The target is a DUF1840 domain-containing protein from Gammaproteobacteria.

Target sequence: MVTFKTNSHRNIDMFTGDAHAMLKLMGLSTTVPSALRAEDVPAALERLQQAIENIQTPPQTMEPDEAEEEGDEADKPIALKTRAEPLIGLLATAARANEHVIWE

Starting binder sequence: SERAKAVRVWRIIFMSMDSKIKKKLSPEDYDKLSDEVFDKLHEMIQQGASPKEIVKMFRKAVSKYIKDDEELKEFFKELEEIAA

The predicted pose of the binder on its target:
């Protein structure tokens, strides 16, 4: 279990596997405990949102095998977005408030 | 354990930056303090620093910018008790 925290938002708890997947999608280390500086939160949020959109919007062409490979270790695309939404809310709050984010 | 106390102190320090420290400093001074604290905490937690060493670092860093603040005096007293 990994808990994400910022001053102006409720804590977000995630199973460790989900937390590591989210961190990788943001381009961050999976080291715990760790922190993200307030100035870096907006870019991390954007990377997470873009990564989730790419998974849920596979290539429009019939590219069957390669489009599936990103989903093998992640749950179904809809389930991944649903599990990411609480963290997206925390990151958006931290970005607006210019606050750092920690996880442990 | 000592490690669990160190992580608890680490968490409390980060949360205090936004909740207690930020409002007491100019943006310029807060940025300088924040950069120092982030760099030192990252290094100390990875190297297994004791909770007392972490609190001592933070108290010293804050003291460069804020003196004679009663809220912070009580905060450090509580933090040192946790680190004990």
């Amino acid at each position: 279990m990994v808990t994400f925290k910022t001053n102006s938002h409720r804590n977000i708890d995630m199973f460790t596997g989900d937390a590591h997947a989210m961190l990788k999608l943001m381009g961050l280390s999976t080291t715990v405990p760790s922190a993200l500086r307030a100035e870096d939160v907006p870019a991390a949020l954007e990377r997470l949102q873009q990564a989730i959109e790419n998974i849920q919007t596979p290539p429009q062409t019939m590219e069957p095998d390669e489009a599936e490979e990103e989903g093998d270790e992640a749950d179904k695309p809809i389930a991944l977005k649903t599990r990411a939404e609480p963290l997206i809310g925390l990151l958006a709050t931290a970005a607006r408030a210019n606050e750092h984010v920690i996880w442990e | 354990s000592e490690r669990a106390k160190a992580v608890r102190v680490w968490r409390i320090i980060f949360m205090s930056m936004d909740s207690k420290i930020k409002k007491k400093l100019s943006p310029e001074d807060y940025d300088k303090l924040s950069d120092e604290v982030f760099d030192k905490l990252h290094e100390m937690i990875q190297q297994g620093a004791s909770p007392k060493e972490i609190v001592k670092m933070f108290r010293k860093a804050v003291s460069k910018y804020i003196k004679d603040d009663e809220e912070l005096k009580e905060f450090f007293k509580e933090l040192e008790e946790i680190a004990a």

The structures and binding effects described here all come from computed predictions; none has been measured.

### I45V

I45 sits on the binder's helix 2, and this mutation trims it to valine. The modelled interface is likely worse than that of the parent, which at this point is the starting design. In the parent, I45 makes only light contact with the target's P33. The valine variant has no reliably placed interface to compare, so the contacts don't explain the loss. One possibility is that the smaller side chain reaches P33 less well.

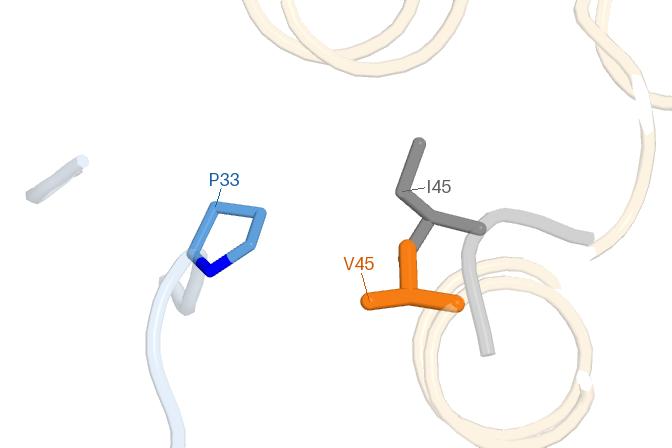
Close-up of I45V, with the old side chain in gray, the new one in orange and the target's P33 in blue. In every panel, a dashed line is a polar contact in that particular model; the text counts only contacts that most of the models share.

### W10F/D18N/Q46R

Three mutations arrive together, two on helix 1 (W10F and D18N) and one on helix 2 (Q46R). Binding is predicted to deteriorate. In the parent, W10 packs against the target's P33, S34 and I102. D18 hydrogen-bonds to H100 but lies near the like-charged E99, and Q46 lightly touches T31 and P33. The variant's interface can't be placed with confidence, and this trio alone can't show which mutation is responsible.

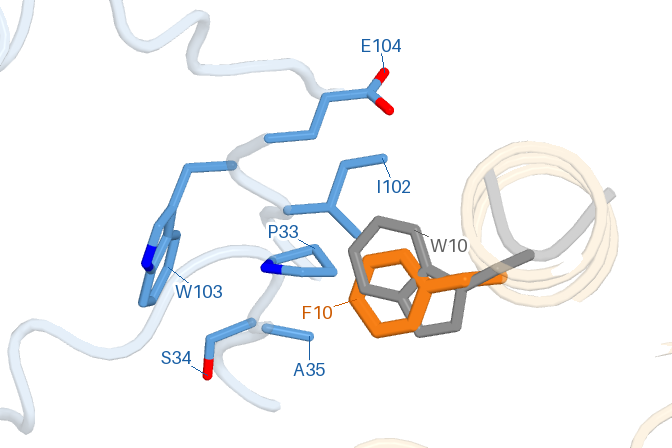
Close-up of W10F with the target's P33, S34, A35, I102, W103 and E104.

### W10F

Here the helix 1 tryptophan becomes phenylalanine with nothing else altered. If W10F is engineered into this binder, the target is expected to find it a looser partner. The parent's W10 covers the target's P33, S34 and I102; where F10 would settle is unclear from the model. Phenylalanine is still aromatic but smaller, so the loss probably reflects reduced coverage of that patch. The single mutation is enough to weaken the prediction, though it doesn't settle what D18N or Q46R does.

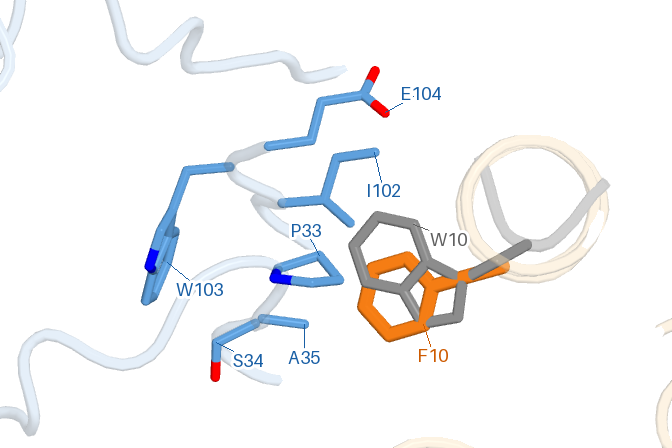
Close-up of W10F alone with the target's P33, S34, A35, I102, W103 and E104.

### D31K

D31, on helix 2, has no lasting contact with the target, and this mutation reverses its charge. For the D31K variant, we'd expect binding to be stronger than the parent's. K31 forms a salt bridge with the target's E39. A positive side chain plausibly suits this acidic neighbour better than a negative one. D31K is carried forward, so its variant becomes the parent.

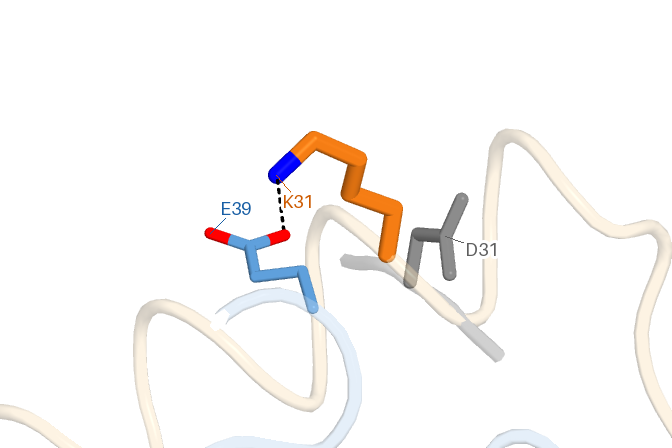
Close-up of D31K with the target's E39.

### F38L

F38 lies on helix 2, and leucine replaces it here. The predicted interface is likely worse than the parent's. F38 packs against the target's A35, L36, R37 and H100, whereas L38 keeps only R37 and H100. M15 gains packing on the target's I102, which evidently doesn't compensate. Leucine is greasy but smaller and not aromatic, so it likely fills this site less completely. The parent keeps F38.

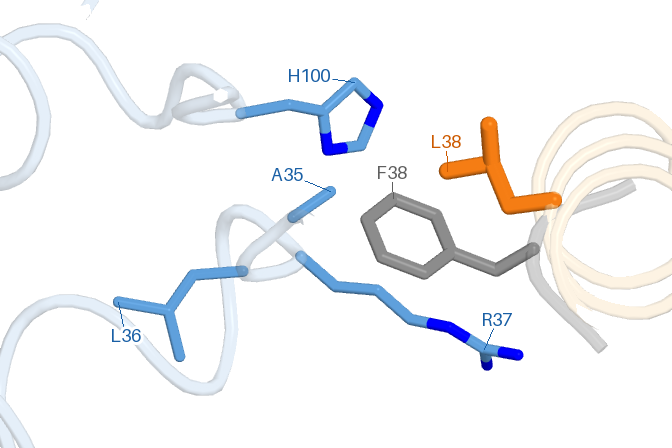
Close-up of F38L with the target's A35, L36, R37 and H100.

### D18S

This mutation replaces the helix 1 aspartate with a small, uncharged serine. Binding is predicted to improve by a large margin. D18 hydrogen-bonds to the backbone of the target's H100, but its negative charge sits close to that of E99. S18 gives up the hydrogen bond and packs only on N7, while the binder's K22 gains a salt bridge with E99. Relief of the repulsion between two acids is the likely reason. D18S joins the parent.

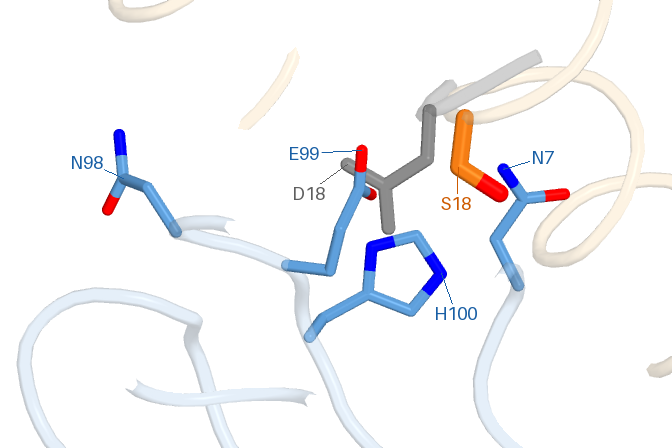
Close-up of D18S with the target's N7, N98, E99 and H100.

### K31Y

The lysine now at position 31 of helix 2 becomes tyrosine. The target is expected to find this variant a much looser partner. K31's salt bridge with the target's E39 disappears, and Y31 only grazes the same residue. Tyrosine is large and polar but carries no positive charge to pair with the acid, which probably contributes to the loss. The parent retains K31.

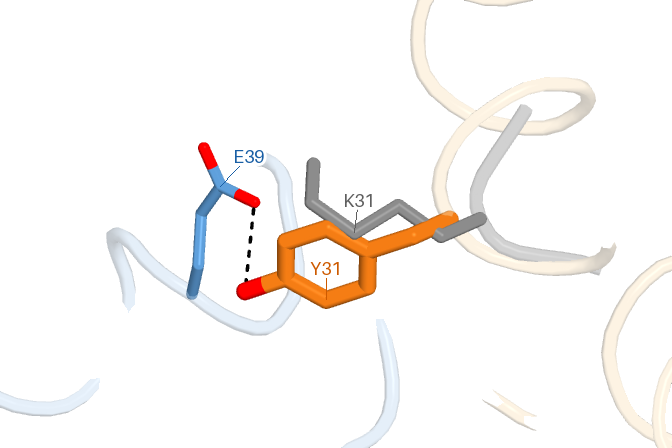
Close-up of K31Y with the target's E39.

### F14M/F38Y/D39S

One helix 1 mutation, F14M, joins two on helix 2, F38Y and D39S. We'd expect binding to be far weaker than the parent's. M14 keeps its backbone hydrogen bond to the target's H100 but loses packing on A35. Y38 loses L36 and H100, and S39 loses D39's salt bridge with R37. Elsewhere, K22 lets go of E99 while W10 gains packing on E104. Lost aromatic packing and lost charge pairing may both matter, but the trio can't apportion the blame.

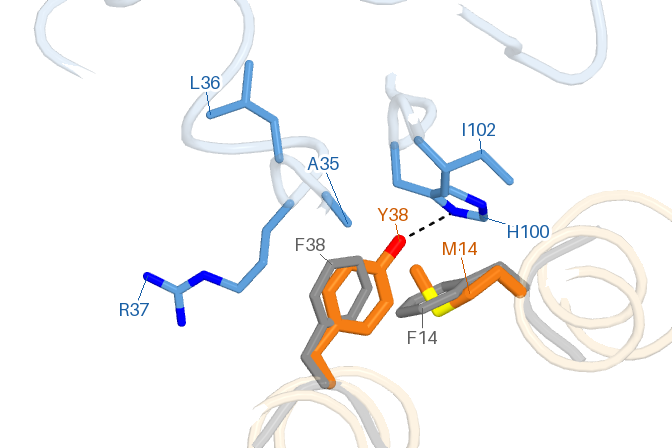
Close-up of F14M and F38Y with the target's A35, L36, R37, H100 and I102.

### D35A

D35 faces the target from helix 2, and alanine removes its charge. The modelled interface is likely far worse than the parent's. D35 forms a salt bridge with the target's R37, although it also sits near the like-charged E39. A35 merely brushes R37, and K31's bridge to E39 is lost too. Pairing with R37 appears to be worth more than escaping E39.

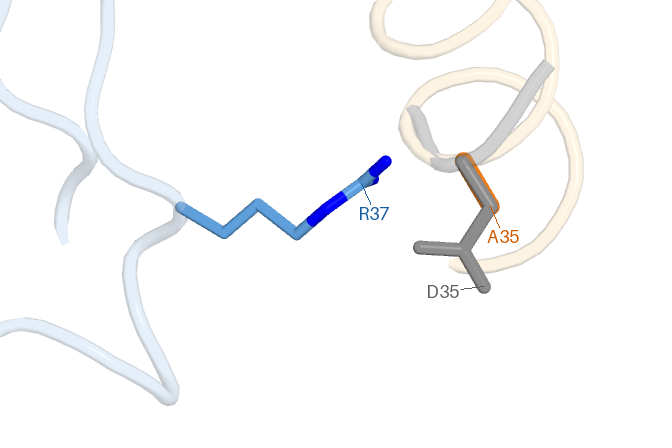
Close-up of D35A with the target's R37.

### K22Y

K22, on helix 1, is exchanged for tyrosine. Binding is predicted to deteriorate sharply. The lysine side chain hydrogen-bonds to the backbone of the target's N98 and forms a salt bridge with E99; Y22 has no lasting contact with the target. Without a positive charge, tyrosine can't replace the pairing with E99, a likely part of the cost. K22 stays in the parent.

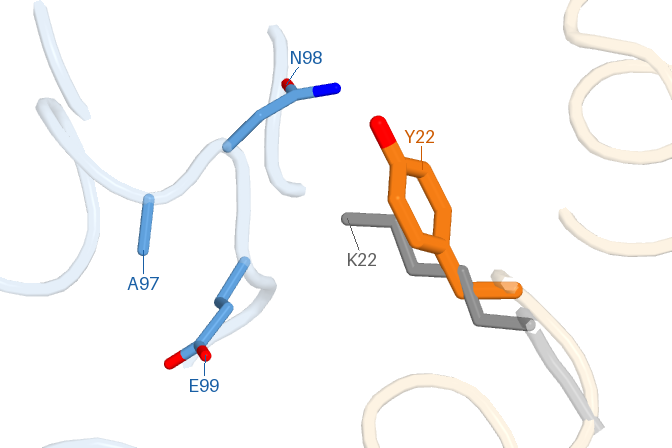
Close-up of K22Y with the target's A97, N98 and E99.

### W10F/D35V/F38L

This variant combines W10F on helix 1 with D35V and F38L on helix 2. If all three are engineered in, the target is expected to find the binder a far looser partner. The parent's W10 packs on the target's P33, S34 and I102, D35 pairs with R37, and F38 covers A35, L36, R37 and H100. No dependable interface emerges for the variant. Lost packing and lost charge could both contribute, but their shares can't be separated.

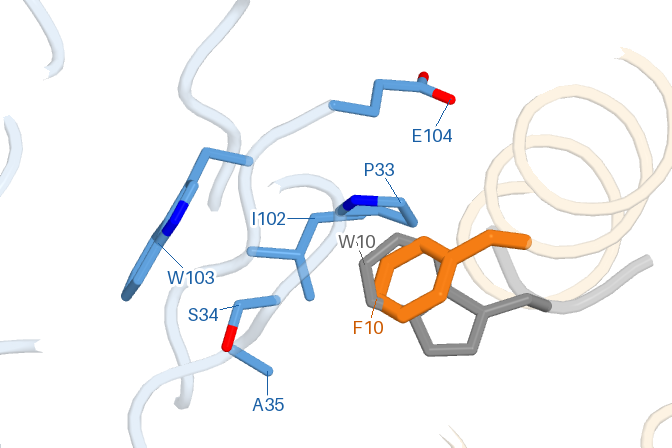
Close-up of W10F with the target's P33, S34, A35, I102, W103 and E104.

### D35E

Glutamate keeps the negative charge at position 35 of helix 2 on a slightly longer side chain. For this variant, we'd expect binding to be far weaker than the parent's. E35 loses the salt bridge with the target's R37 yet remains near the like-charged E39. K22's bridge to E99 also vanishes. Charge alone is evidently not enough; the extra length probably suits this site poorly.

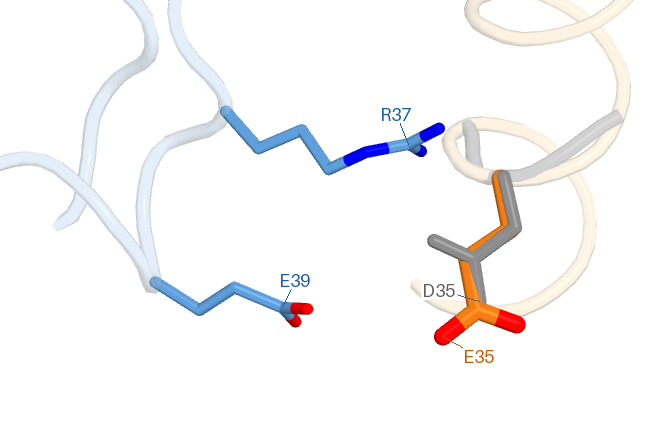
Close-up of D35E with the target's R37 and E39.

### W10I/M15T/D35L

W10I and M15T alter helix 1, while D35L alters helix 2. The predicted interface is likely worse than the parent's. I10 keeps packing on the target's P33 but loses S34 and I102. T15 loses M15's light contacts, and L35 grazes A38 and N98 instead of pairing with R37. The binder also sits differently on the target, so these changes can't be read one at a time. Loss of the large aromatic and of the acid may both play a part.

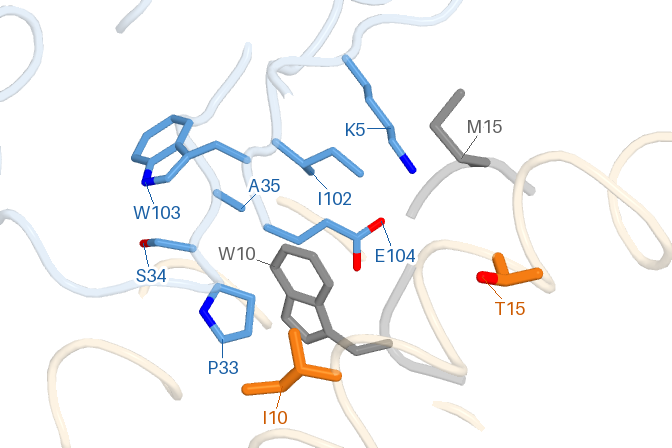
Close-up of W10I and M15T with the target's K5, P33, S34, A35, I102, W103 and E104.

### V7E/F14Y/Y30R

V7E and F14Y fall on helix 1, and Y30R on helix 2. Binding is predicted to deteriorate sharply. In the parent, V7 packs on the target's P33, F14 packs on A35, H100 and I102, and Y30 lightly touches H100. The variant's contacts can't be modelled reliably. Placing a charge or an added hydroxyl against greasy residues may be unfavourable, but no single mutation can be held responsible.

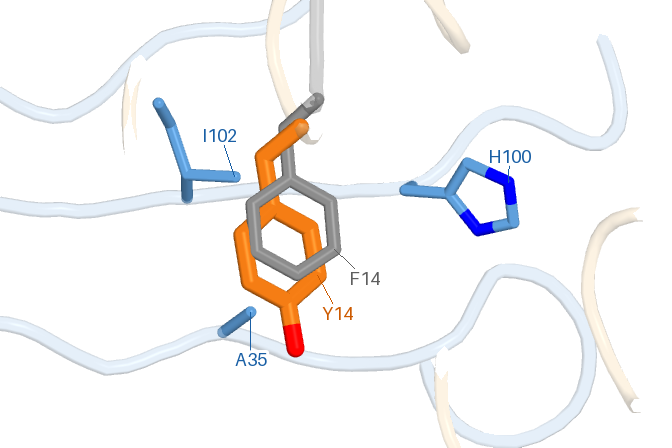
Close-up of F14Y with the target's A35, H100 and I102.

### S18N

Position 18 of helix 1 changes again, from serine to asparagine. The target is expected to find this variant a tighter partner. S18 packs only on the target's N7. N18 packs on N7, E99 and H100, and its side chain hydrogen-bonds to N7 and to the backbone of H100. These gains come despite the loss of K22's bridge to E99. Asparagine is larger than serine and, unlike aspartate, uncharged, which likely suits this site. S18N enters the parent.

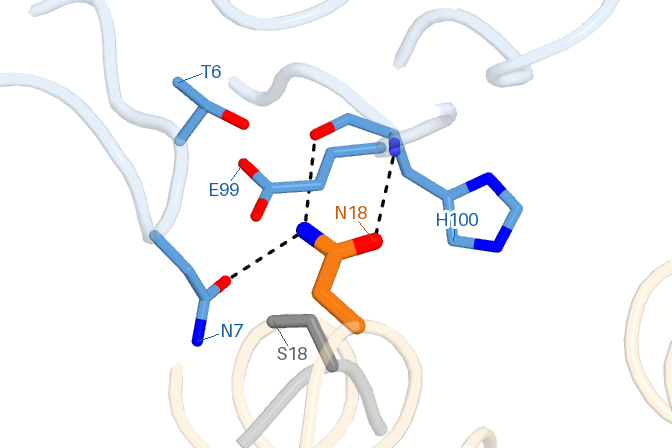
Close-up of S18N with the target's T6, N7, E99 and H100.

### S34I/H42V/Q47N

All three mutations lie on helix 2. We'd expect binding to be stronger than the parent's. The binder's S34 barely meets the target's H100, while I34 packs against it. V42 lightly touches the target's S34 and A35, where H42 has no lasting contact; position 47 has none before or after. K31's bridge to E39 is lost. Added greasy surface may help, but the trio doesn't isolate the source of the gain. All three mutations are carried forward.

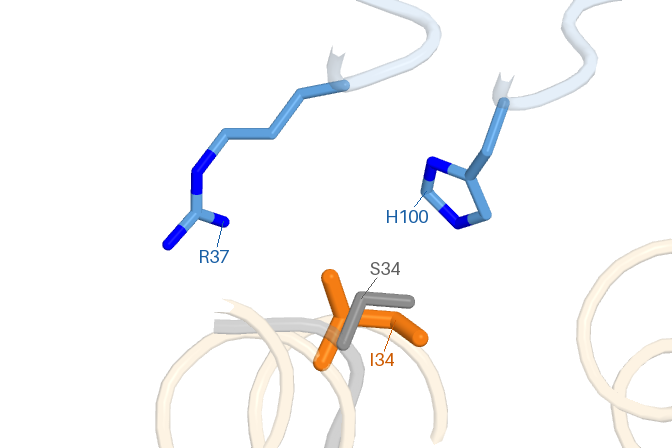
Close-up of S34I with the target's R37 and H100.

### V7Y

Valine 7, on helix 1, becomes tyrosine. The modelled interface is likely equal to the parent's. V7 packs on the target's E104; Y7 keeps that contact and adds P33. The larger aromatic side chain gains contact without a predicted benefit, and the contacts don't show why. The parent keeps V7.

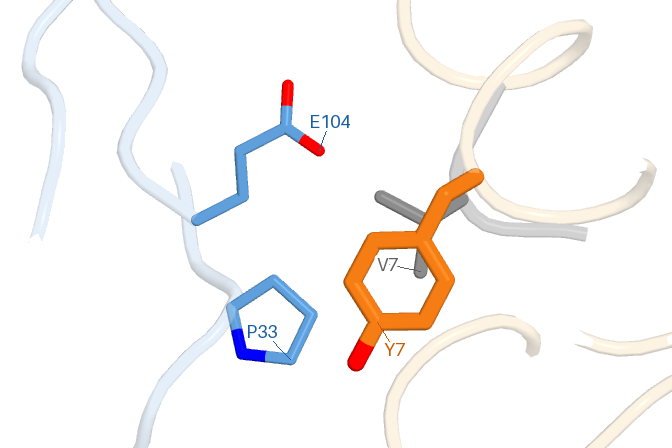
Close-up of V7Y with the target's P33 and E104.

### K22I

This mutation puts isoleucine at position 22 of helix 1. Binding is predicted to hold steady. K22's side-chain hydrogen bond to the backbone of the target's N98 disappears, and I22 has no lasting contact of its own, though M15 gains packing on T6. In this parent K22 no longer pairs with E99, which may be why losing the lysine costs little. The parent keeps K22.

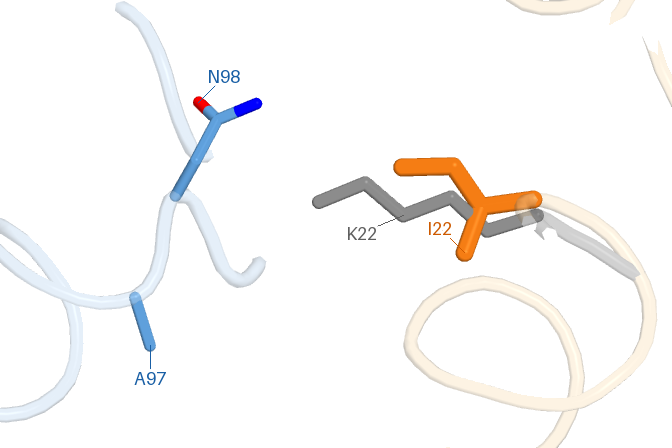
Close-up of K22I with the target's A97 and N98.

### The best design

The overall best is the S34I/H42V/Q47N variant, which also carries D31K and asparagine at position 18. It is predicted to bind far more strongly than the starting design.

Final binder sequence: SERAKAVRVWRIIFMSMNSKIKKKLSPEDYKKLIDEVFDKLVEMIQNGASPKEIVKMFRKAVSKYIKDDEELKEFFKELEEIAA

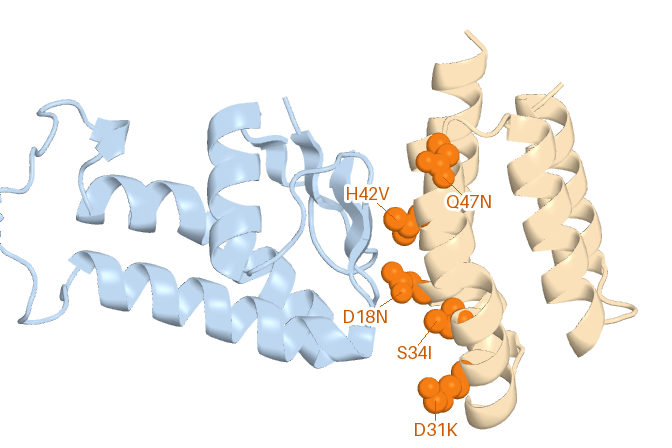
The whole final complex, with the target in pale blue, the binder in pale orange and the side chains that differ from the start as orange spheres.

### What this target wants from a binder

The predictions favor a greasy, largely aromatic centre. W10 covers the target's P33, S34 and I102, and F38 covers A35, L36, R37 and H100; W10F and F38L are each predicted to weaken binding on their own. F14 packs on A35 and I102 and seems worth keeping, though it was only changed alongside other residues. At the edge, I45 is favored over valine.

Charge has to be placed precisely. D35 pairs with the target's R37, and neither alanine nor the longer glutamate is predicted to replace it. D39 pairs with R37 too, but its own importance is untested. Near E99, position 18 calls for an uncharged polar side chain: serine is favored over aspartate, and asparagine over serine. At position 31, lysine is favored over both aspartate and tyrosine, even though its bridge to E39 is absent from the final model.

Other positions depend on context or remain unresolved. Tyrosine at 22 is predicted to be costly while K22 pairs with E99, yet isoleucine is tolerated once that pairing is gone. Position 7 accepts valine or tyrosine about equally. Isoleucine at 34 looks promising against H100, but its gain came with two other mutations. Above all, the predictions advise against shrinking W10 or F38, disturbing D35, or placing an acid beside E99.